Designing a minibinder against a thioesterase domain-containing protein

A phenylalanine side chain stands out from the strands that form this binding site, with an isoleucine and a valine nearby and polar and charged residues around them. The target is a thioesterase domain-containing protein from Alphaproteobacteria, and the binder has 94 residues. All structures and binding outcomes here are computed predictions, not measurements.

Target sequence: MSEPLPSSDLNLDREQRFSSAFQQLMGYRLVEWAPDYAVVAYDVMPDHLNRTNRLHGGVIASLLDTAAGYAGCFCATPGETRTTVTLSLTVNFLASASSGSLRISARRTGGGKTIFFSEATALDAENRTVATAVGTFRYVSATPVGSPQSQ

Starting binder sequence: SLNARGAEIEIVRTGLDGLLLSYNVIVPGLGMTLPLFAAPDDDVDEADVSDDPDNTEGRRFYMSFQVEGRNHPITAKSFDDVKRKLREVLAQYQ

In silico complex, binder last:
Amino acid sequence: MSEPLPSSDLNLDREQRFSSAFQQLMGYRLVEWAPDYAVVAYDVMPDHLNRTNRLHGGVIASLLDTAAGYAGCFCATPGETRTTVTLSLTVNFLASASSGSLRISARRTGGGKTIFFSEATALDAENRTVATAVGTFRYVSATPVGSPQSQ
Amino acid sequence: SLNARGAEIEIVRTGLDGLLLSYNVIVPGLGMTLPLFAAPDDDVDEADVSDDPDNTEGRRFYMSFQVEGRNHPITAKSFDDVKRKLREVLAQYQ
Repeated sequence: MSEPLPSSDLNLDREQRFSSAFQQLMGYRLVEWAPDYAVVAYDVMPDHLNRTNRLHGGVIASLLDTAAGYAGCFCATPGETRTTVTLSLTVNFLASASSGSLRISARRTGGGKTIFFSEATALDAENRTVATAVGTFRYVSATPVGSPQSQ
Repeated sequence: SLNARGAEIEIVRTGLDGLLLSYNVIVPGLGMTLPLFAAPDDDVDEADVSDDPDNTEGRRFYMSFQVEGRNHPITAKSFDDVKRKLREVLAQYQ
């Protein structure tokens, strides 16, 4: 079954098999994952709309945070993962969204072994920028893929 | 514009979690407050880093922020280095 694919394809497949309770609640999917880079896809859910039928800003912020964290978590070594916690996230809300899909792309932009920076951008289906973020994250203990998480 | 005149910068500790120290970097003349973090430097053994929050030896400082839609990640070796690098970034927007 396995073939010599780029390690990003294997890591993406492994991550897609495991879904956190938060991911199930939010309904996002990791669709691209490579060194220093991640893309999360999200279809607007009616349960996530505010009282004026616009996607809640907190949902958009959560998607940006998720993508930005993933951008620092790619491990080339099969079976290894990194887990992070968010230290700071600054979000600019530039346009509203009410339906359709969002694609949230993120890049790790710097840092070291303990702390890293990421930036993220949420685009709608017409490639309009809905929001942007910059964030600072801390790595926590590495956990092999498929192992119970300490938390 | 006040950002070119060596704007006053104040750094205030806001928290700690083990060896991680957290601060606000305050630039009152520009209405800016930016989060700053200090953690053991990559090339330093954590056992050699003091848990005294007033002793920052062996730590690297991390700050990332936006000015006019551009991202500015900063790493630094000391509070003075943080201030100097922040002023260098702000000078780009005079």

That phenylalanine is the target's Phe117. Each round makes substitutions in the template, the best binder so far, and is judged against it.

Do histidine in place of Asp42 and tyrosine in place of Ser64 compromise recognition of the target? The binder's Asp42, in a loop, touches target Gly112 and hydrogen bonds with Lys113, while Ser64, on strand 4, rests against target Phe117. Yes, predicted recognition suffers, and the template stays. His42 loses Gly112 and one hydrogen bond to Lys113. Tyr64 adds hydrogen bonds to target Thr109 and Glu119, but the binder's Asn71 no longer packs against Glu119. Either a looser loop or crowding by tyrosine could be responsible.

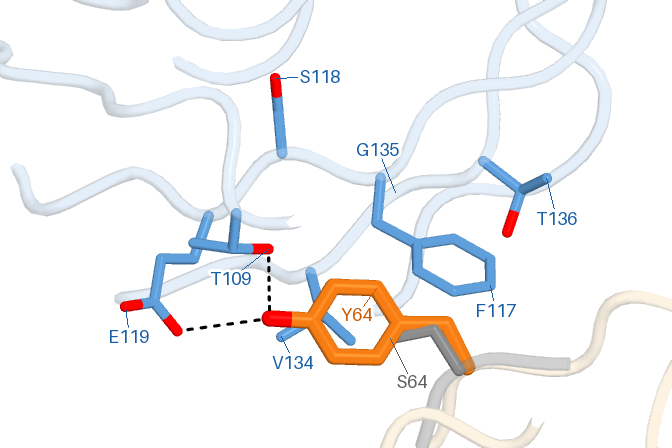
Tyrosine in place of Ser64 near target Thr109, Phe117 and Glu119, with the old side chain gray, the new one orange and target residues blue. Each close-up shows one of several predicted models, with close polar atoms joined by dashes; the discussion ignores those that don't recur across predictions.

Is the binder improved by threonine in place of Pro40, a strand 3 residue that only grazes target Thr114? It appears not: predicted binding worsens, and proline stays. Threonine makes the same marginal contact, so the contacts do not explain the loss. Proline may help shape the backbone leading into the loop.

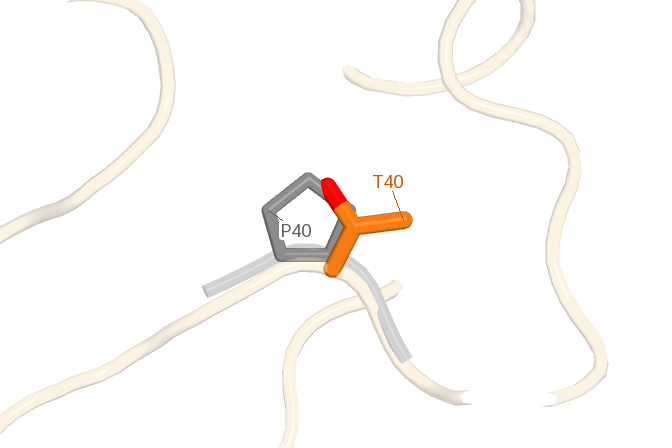
Threonine in place of Pro40, with no target residue close enough to be drawn.

Is a variant with tyrosine in place of Phe37 and tryptophan in place of Asp42 predicted to be the better binder? Phe37, on strand 3, covers target Leu87, Ser88 and Thr136, while Asp42 holds target Gly112 and Lys113. No, it is predicted to be far worse and is dropped. Tyr37 hydrogen bonds to the Leu87 backbone but leaves Ser88, and Trp42 leans on Lys113 with neither of the former hydrogen bonds. Losing that loop anchor is a plausible cause, though tyrosine may contribute.

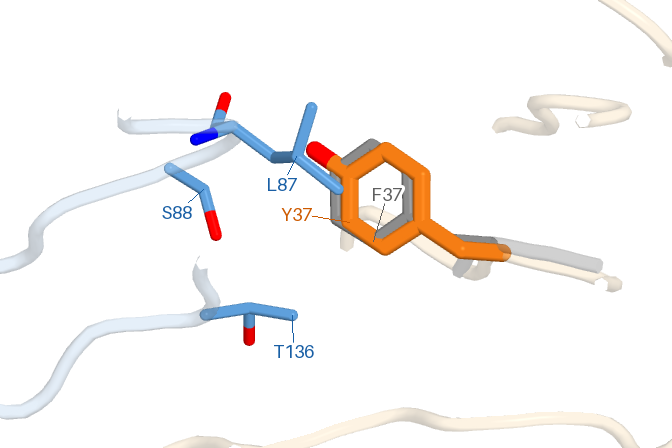
Tyrosine in place of Phe37, with target Leu87, Ser88 and Thr136.

Would methionine in place of Ala39, which meets target Thr114 and Ile115 from strand 3, give better or worse binding? Better, by prediction, and this variant becomes the template. Met39 touches the same two residues, and its longer, flexible side chain probably fills the space beside them more fully than a methyl group can.

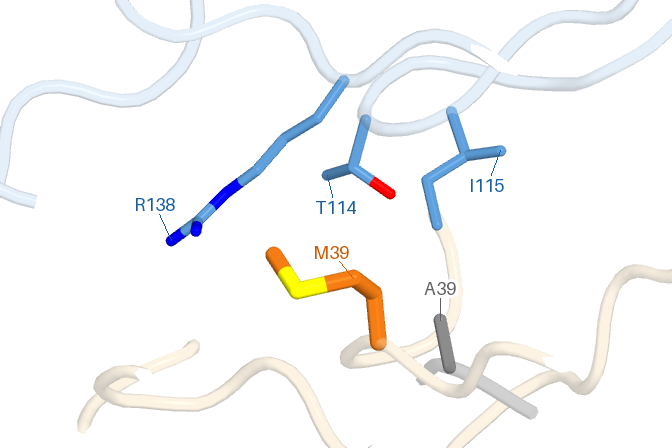
Methionine in place of Ala39, with target Thr114, Ile115 and Arg138.

Does leucine in place of Tyr62, which lies on strand 4 against target Ile115 and Phe117, leave binding intact? No, predicted binding is severely impaired, and tyrosine stays. The variant cannot be placed reliably on the target, so its contacts are unknown. A likely reading is that this hydrophobic patch needs the reach and flat face of a ring.

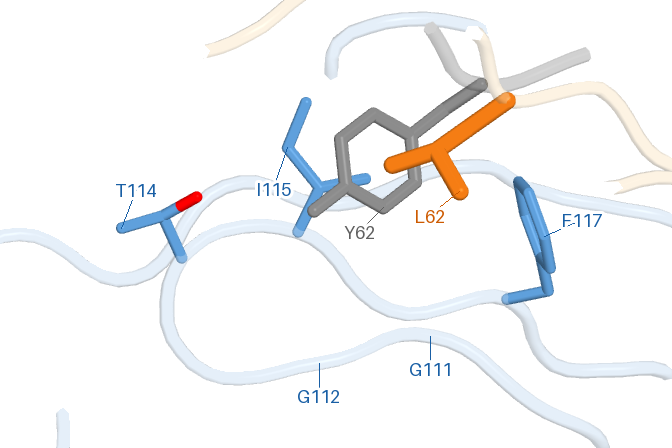
Leucine in place of Tyr62, with target Gly111, Ile115 and Phe117.

Should I prioritize histidine in place of Phe37, the binder's ring over target Leu87, Ser88 and Thr136? There is no particular reason to: predicted binding is about the same, and the template is retained. His37 keeps only Leu87, while elsewhere the binder's Ser64 gains a hydrogen bond to Thr136. That shift may compensate, or a ring against Leu87 may be enough.

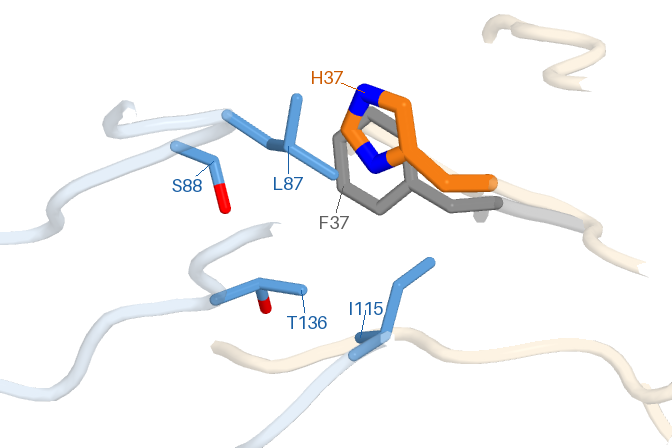
Histidine in place of Phe37, with target Leu87, Ser88, Ile115 and Thr136.

Do alanine in place of Gly29 and alanine in place of Pro73 compromise recognition? Gly29 lies in a loop with no lasting target contact, and Pro73, on strand 5, touches target Phe117. No, predicted recognition improves greatly, and both substitutions join Met39 in the template. Ala29 still has no lasting contact, and Ala73 still meets Phe117. Nearby, the binder's Ser64 gains target Val134 and a hydrogen bond to Thr136, its Gln66 moves from target Asn92 and Val134 to Thr90, and its Asn71 loses a hydrogen bond to target Glu119.

The same Ser64 and Gln66 shifts accompany His37 without a net gain, so they are an incomplete explanation. Removing proline may make the strand more regular, and replacing glycine may steady the loop, but neither substitution is tested alone.

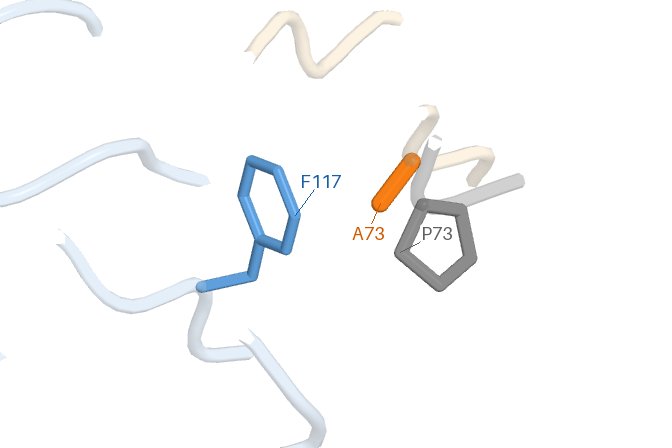
Alanine in place of Pro73, with target Phe117.

Is the binder improved by tyrosine in place of Asp17 and asparagine in place of Arg60? Asp17, on strand 1, forms a salt bridge with target Arg138, and Arg60, on strand 4, brushes target Gly111 and Gly112. It appears not: modelled binding worsens, and neither is kept. Tyr17 hardly reaches Arg138, Asn60 has no steady partner, and the binder's Thr75 slips off target Phe117. The lost charge pair is the likeliest cause, though the two effects cannot be separated.

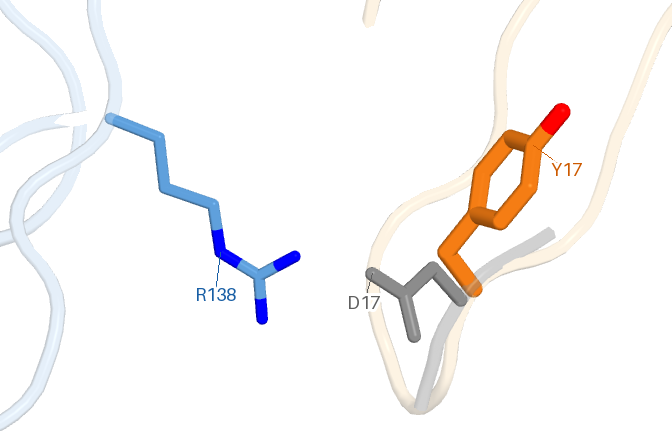
Tyrosine in place of Asp17, with target Arg138.

Is a variant with isoleucine in place of Leu20 and glycine in place of Asn71 predicted to bind better? Leu20, on strand 2, contacts target Leu87 and Arg138. Asn71, on strand 5, lies against target Glu119 and Val134 and hydrogen bonds to the Ala133 backbone. No, the prediction is far worse, and the template stands. Ile20 loses Leu87, Gly71 has no side chain to hold its former partners, and the salt bridge from the binder's Asp17 disappears. The pair probably loosens two parts of the interface at once.

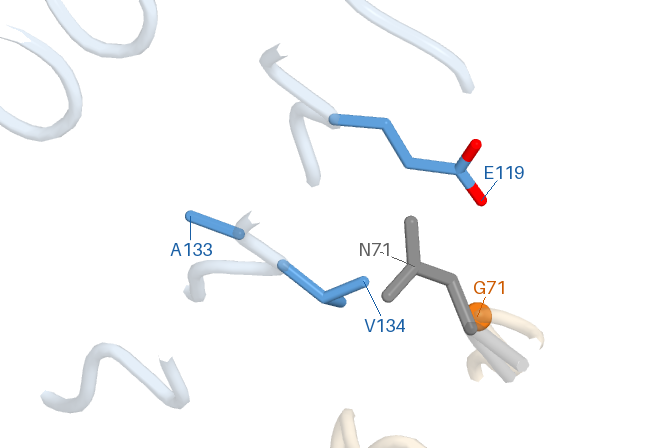
Glycine in place of Asn71, with target Glu119, Ala133 and Val134.

Would leucine in place of both Phe37 and Gln66 give better or worse binding than the template? Phe37 covers target Leu87, Ser88 and Thr136, while Gln66, on strand 4, touches target Thr90 and hydrogen bonds to Thr132. Much worse, as computed, so both are discarded. Leu37 loses Ser88, and Leu66 touches target Thr90, Asn92 and Val134 but cannot make the side-chain hydrogen bond. The missing ring, the missing polar group or both may account for the fall.

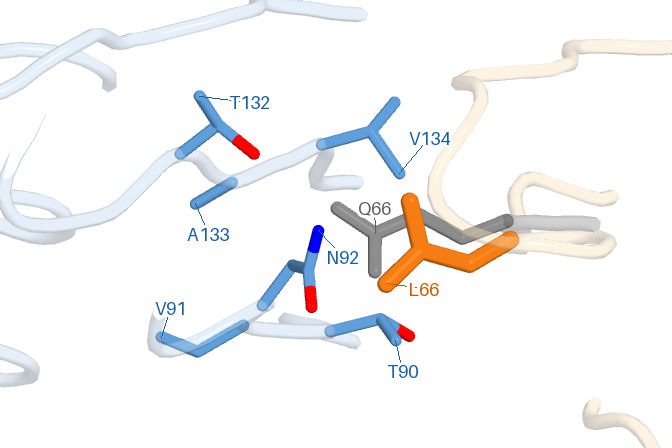
Leucine in place of Gln66, with target Thr90, Asn92, Thr132 and Val134.

Does glutamate in place of Met39, the binder's contact with target Thr114 and Ile115, leave binding intact? Yes, predicted binding is essentially untouched, and methionine remains in the template. Glu39 keeps Ile115, hydrogen bonds to Thr114 and forms a salt bridge with target Arg138, while the binder's Asp17 loses its own. One bridge seems to be traded for another. Since both long side chains serve, reach may matter more here than hydrophobicity.

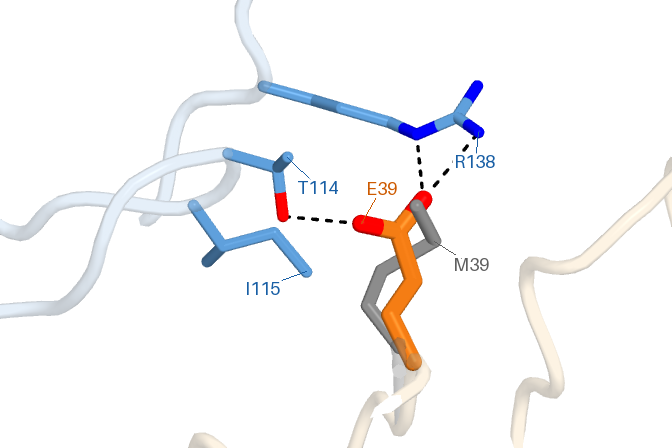
Glutamate in place of Met39, with target Thr114, Ile115 and Arg138.

When choosing binders to make, should I prioritize isoleucine in place of Met63, a strand 4 residue that only skims target Phe117 and Thr136? Not especially: expected binding is about the same, and the template is unchanged. Ile63 is just as marginal to the interface, which probably explains why this hydrophobic exchange matters little.

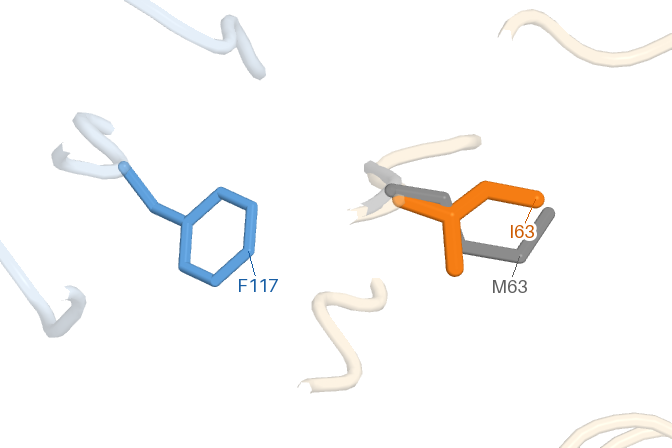
Isoleucine in place of Met63, with target Phe117.

Does valine in place of Met63, at that same glancing contact, compromise recognition? No, predicted recognition is essentially unaffected, and methionine again stays. Val63 also scarcely meets target Phe117 and Thr136. Valine and isoleucine generally suit strands, but that preference brings no evident gain here.

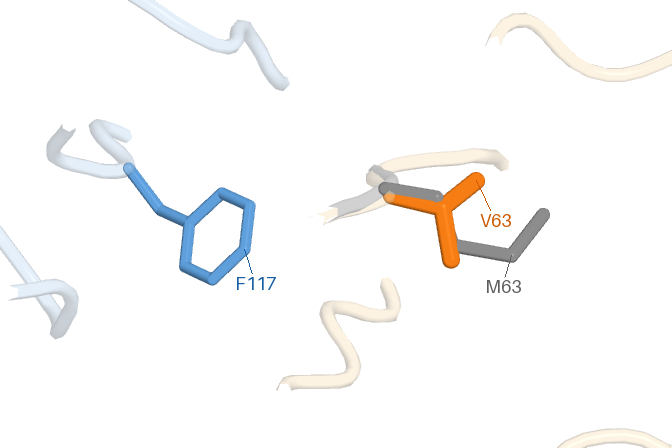
Valine in place of Met63, with target Phe117.

Is the binder improved by methionine in place of Tyr62 and tryptophan in place of Ile74? In this template Tyr62 spans target Gly111, Ile115 and Phe117, and Ile74, on strand 5, grazes Phe117. It appears not: predicted binding worsens sharply, and neither is carried forward. Met62 keeps Ile115 and Phe117 but loses Gly111, and Trp74 remains peripheral. The result with Leu62 suggests that losing the ring is costly, though the bulky tryptophan could also disturb the binder's fold.

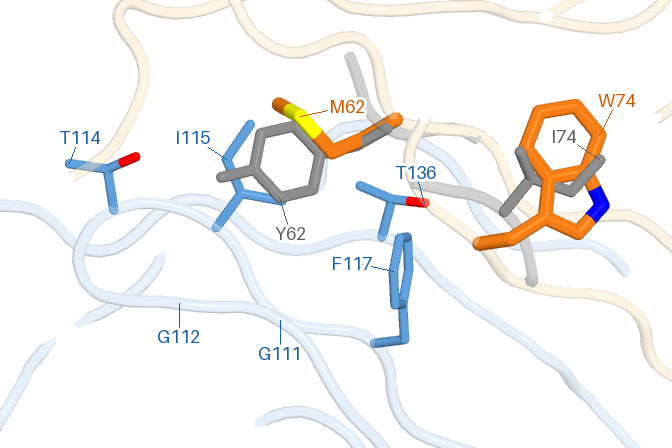
Methionine in place of Tyr62 and tryptophan in place of Ile74, with target Gly111, Ile115 and Phe117.

Is a variant with leucine in place of Asp42 predicted to be the better binder? The aspartate touches target Gly112 and Lys113 and hydrogen bonds to the Lys113 backbone. No, it is predicted to be worse, and aspartate stays. Leu42 rests against target Lys113 and Thr114, without the Gly112 contact or that hydrogen bond. Histidine and tryptophan lose the same two interactions, which suggests that this target loop prefers a small hydrogen bond acceptor.

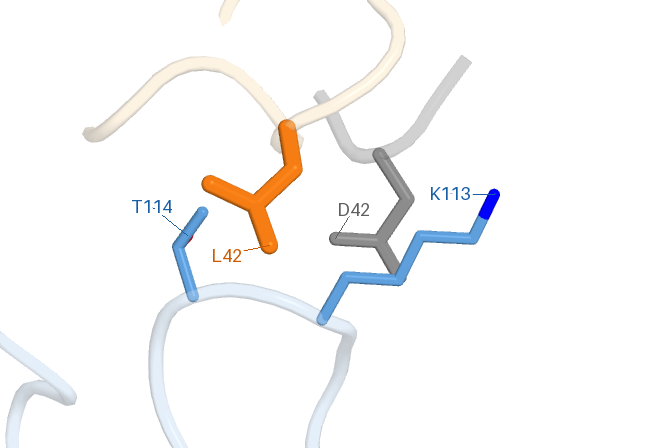
Leucine in place of Asp42, with the old binder laid onto the new pose beside target Lys113 and Thr114.

The best design overall carries alanine in place of Gly29, methionine in place of Ala39 and alanine in place of Pro73. It is predicted to bind far better than the starting binder, with a confidently modelled interface.

Final binder sequence: SLNARGAEIEIVRTGLDGLLLSYNVIVPALGMTLPLFAMPDDDVDEADVSDDPDNTEGRRFYMSFQVEGRNHAITAKSFDDVKRKLREVLAQYQ

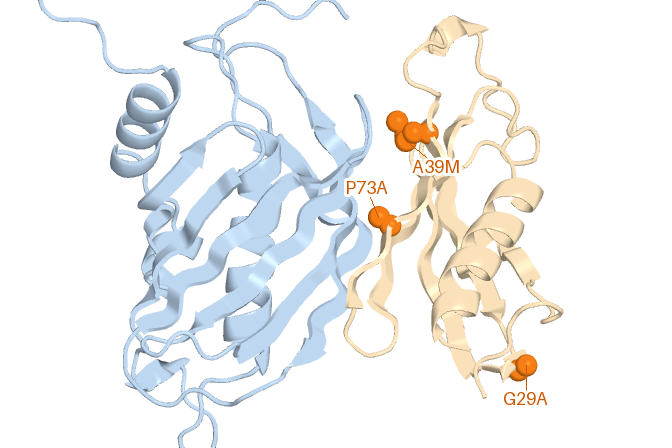
The whole final complex, with the target pale blue, the binder pale orange and the side chains that differ from the start as orange spheres.

What does this target want from a binder? The predictions favor strands that surround target Phe117 with the binder's Tyr62 and the small side chains of Ser64, Ala73 and Thr75, with the gain from Ala73 known only in company with Ala29. They favor a long side chain, methionine or glutamate, at binder position 39 beside target Ile115. Over target Leu87 they support the binder's Leu20 and a ring at position 37, either phenylalanine or histidine.

Around this center, the favored design uses polar side chains: Asp42 for the target's Lys113 backbone, Asp17 for target Arg138, Gln66 for target Thr132 and Asn71 for the target's Ala133 backbone. The evidence for the last three, and for Leu20, comes only from paired substitutions. Binder position 63 accepts methionine, isoleucine or valine. The predictions argue against replacing Tyr62 with an aliphatic side chain, putting threonine in place of Pro40, or trading the polar anchors for bulky or greasy residues.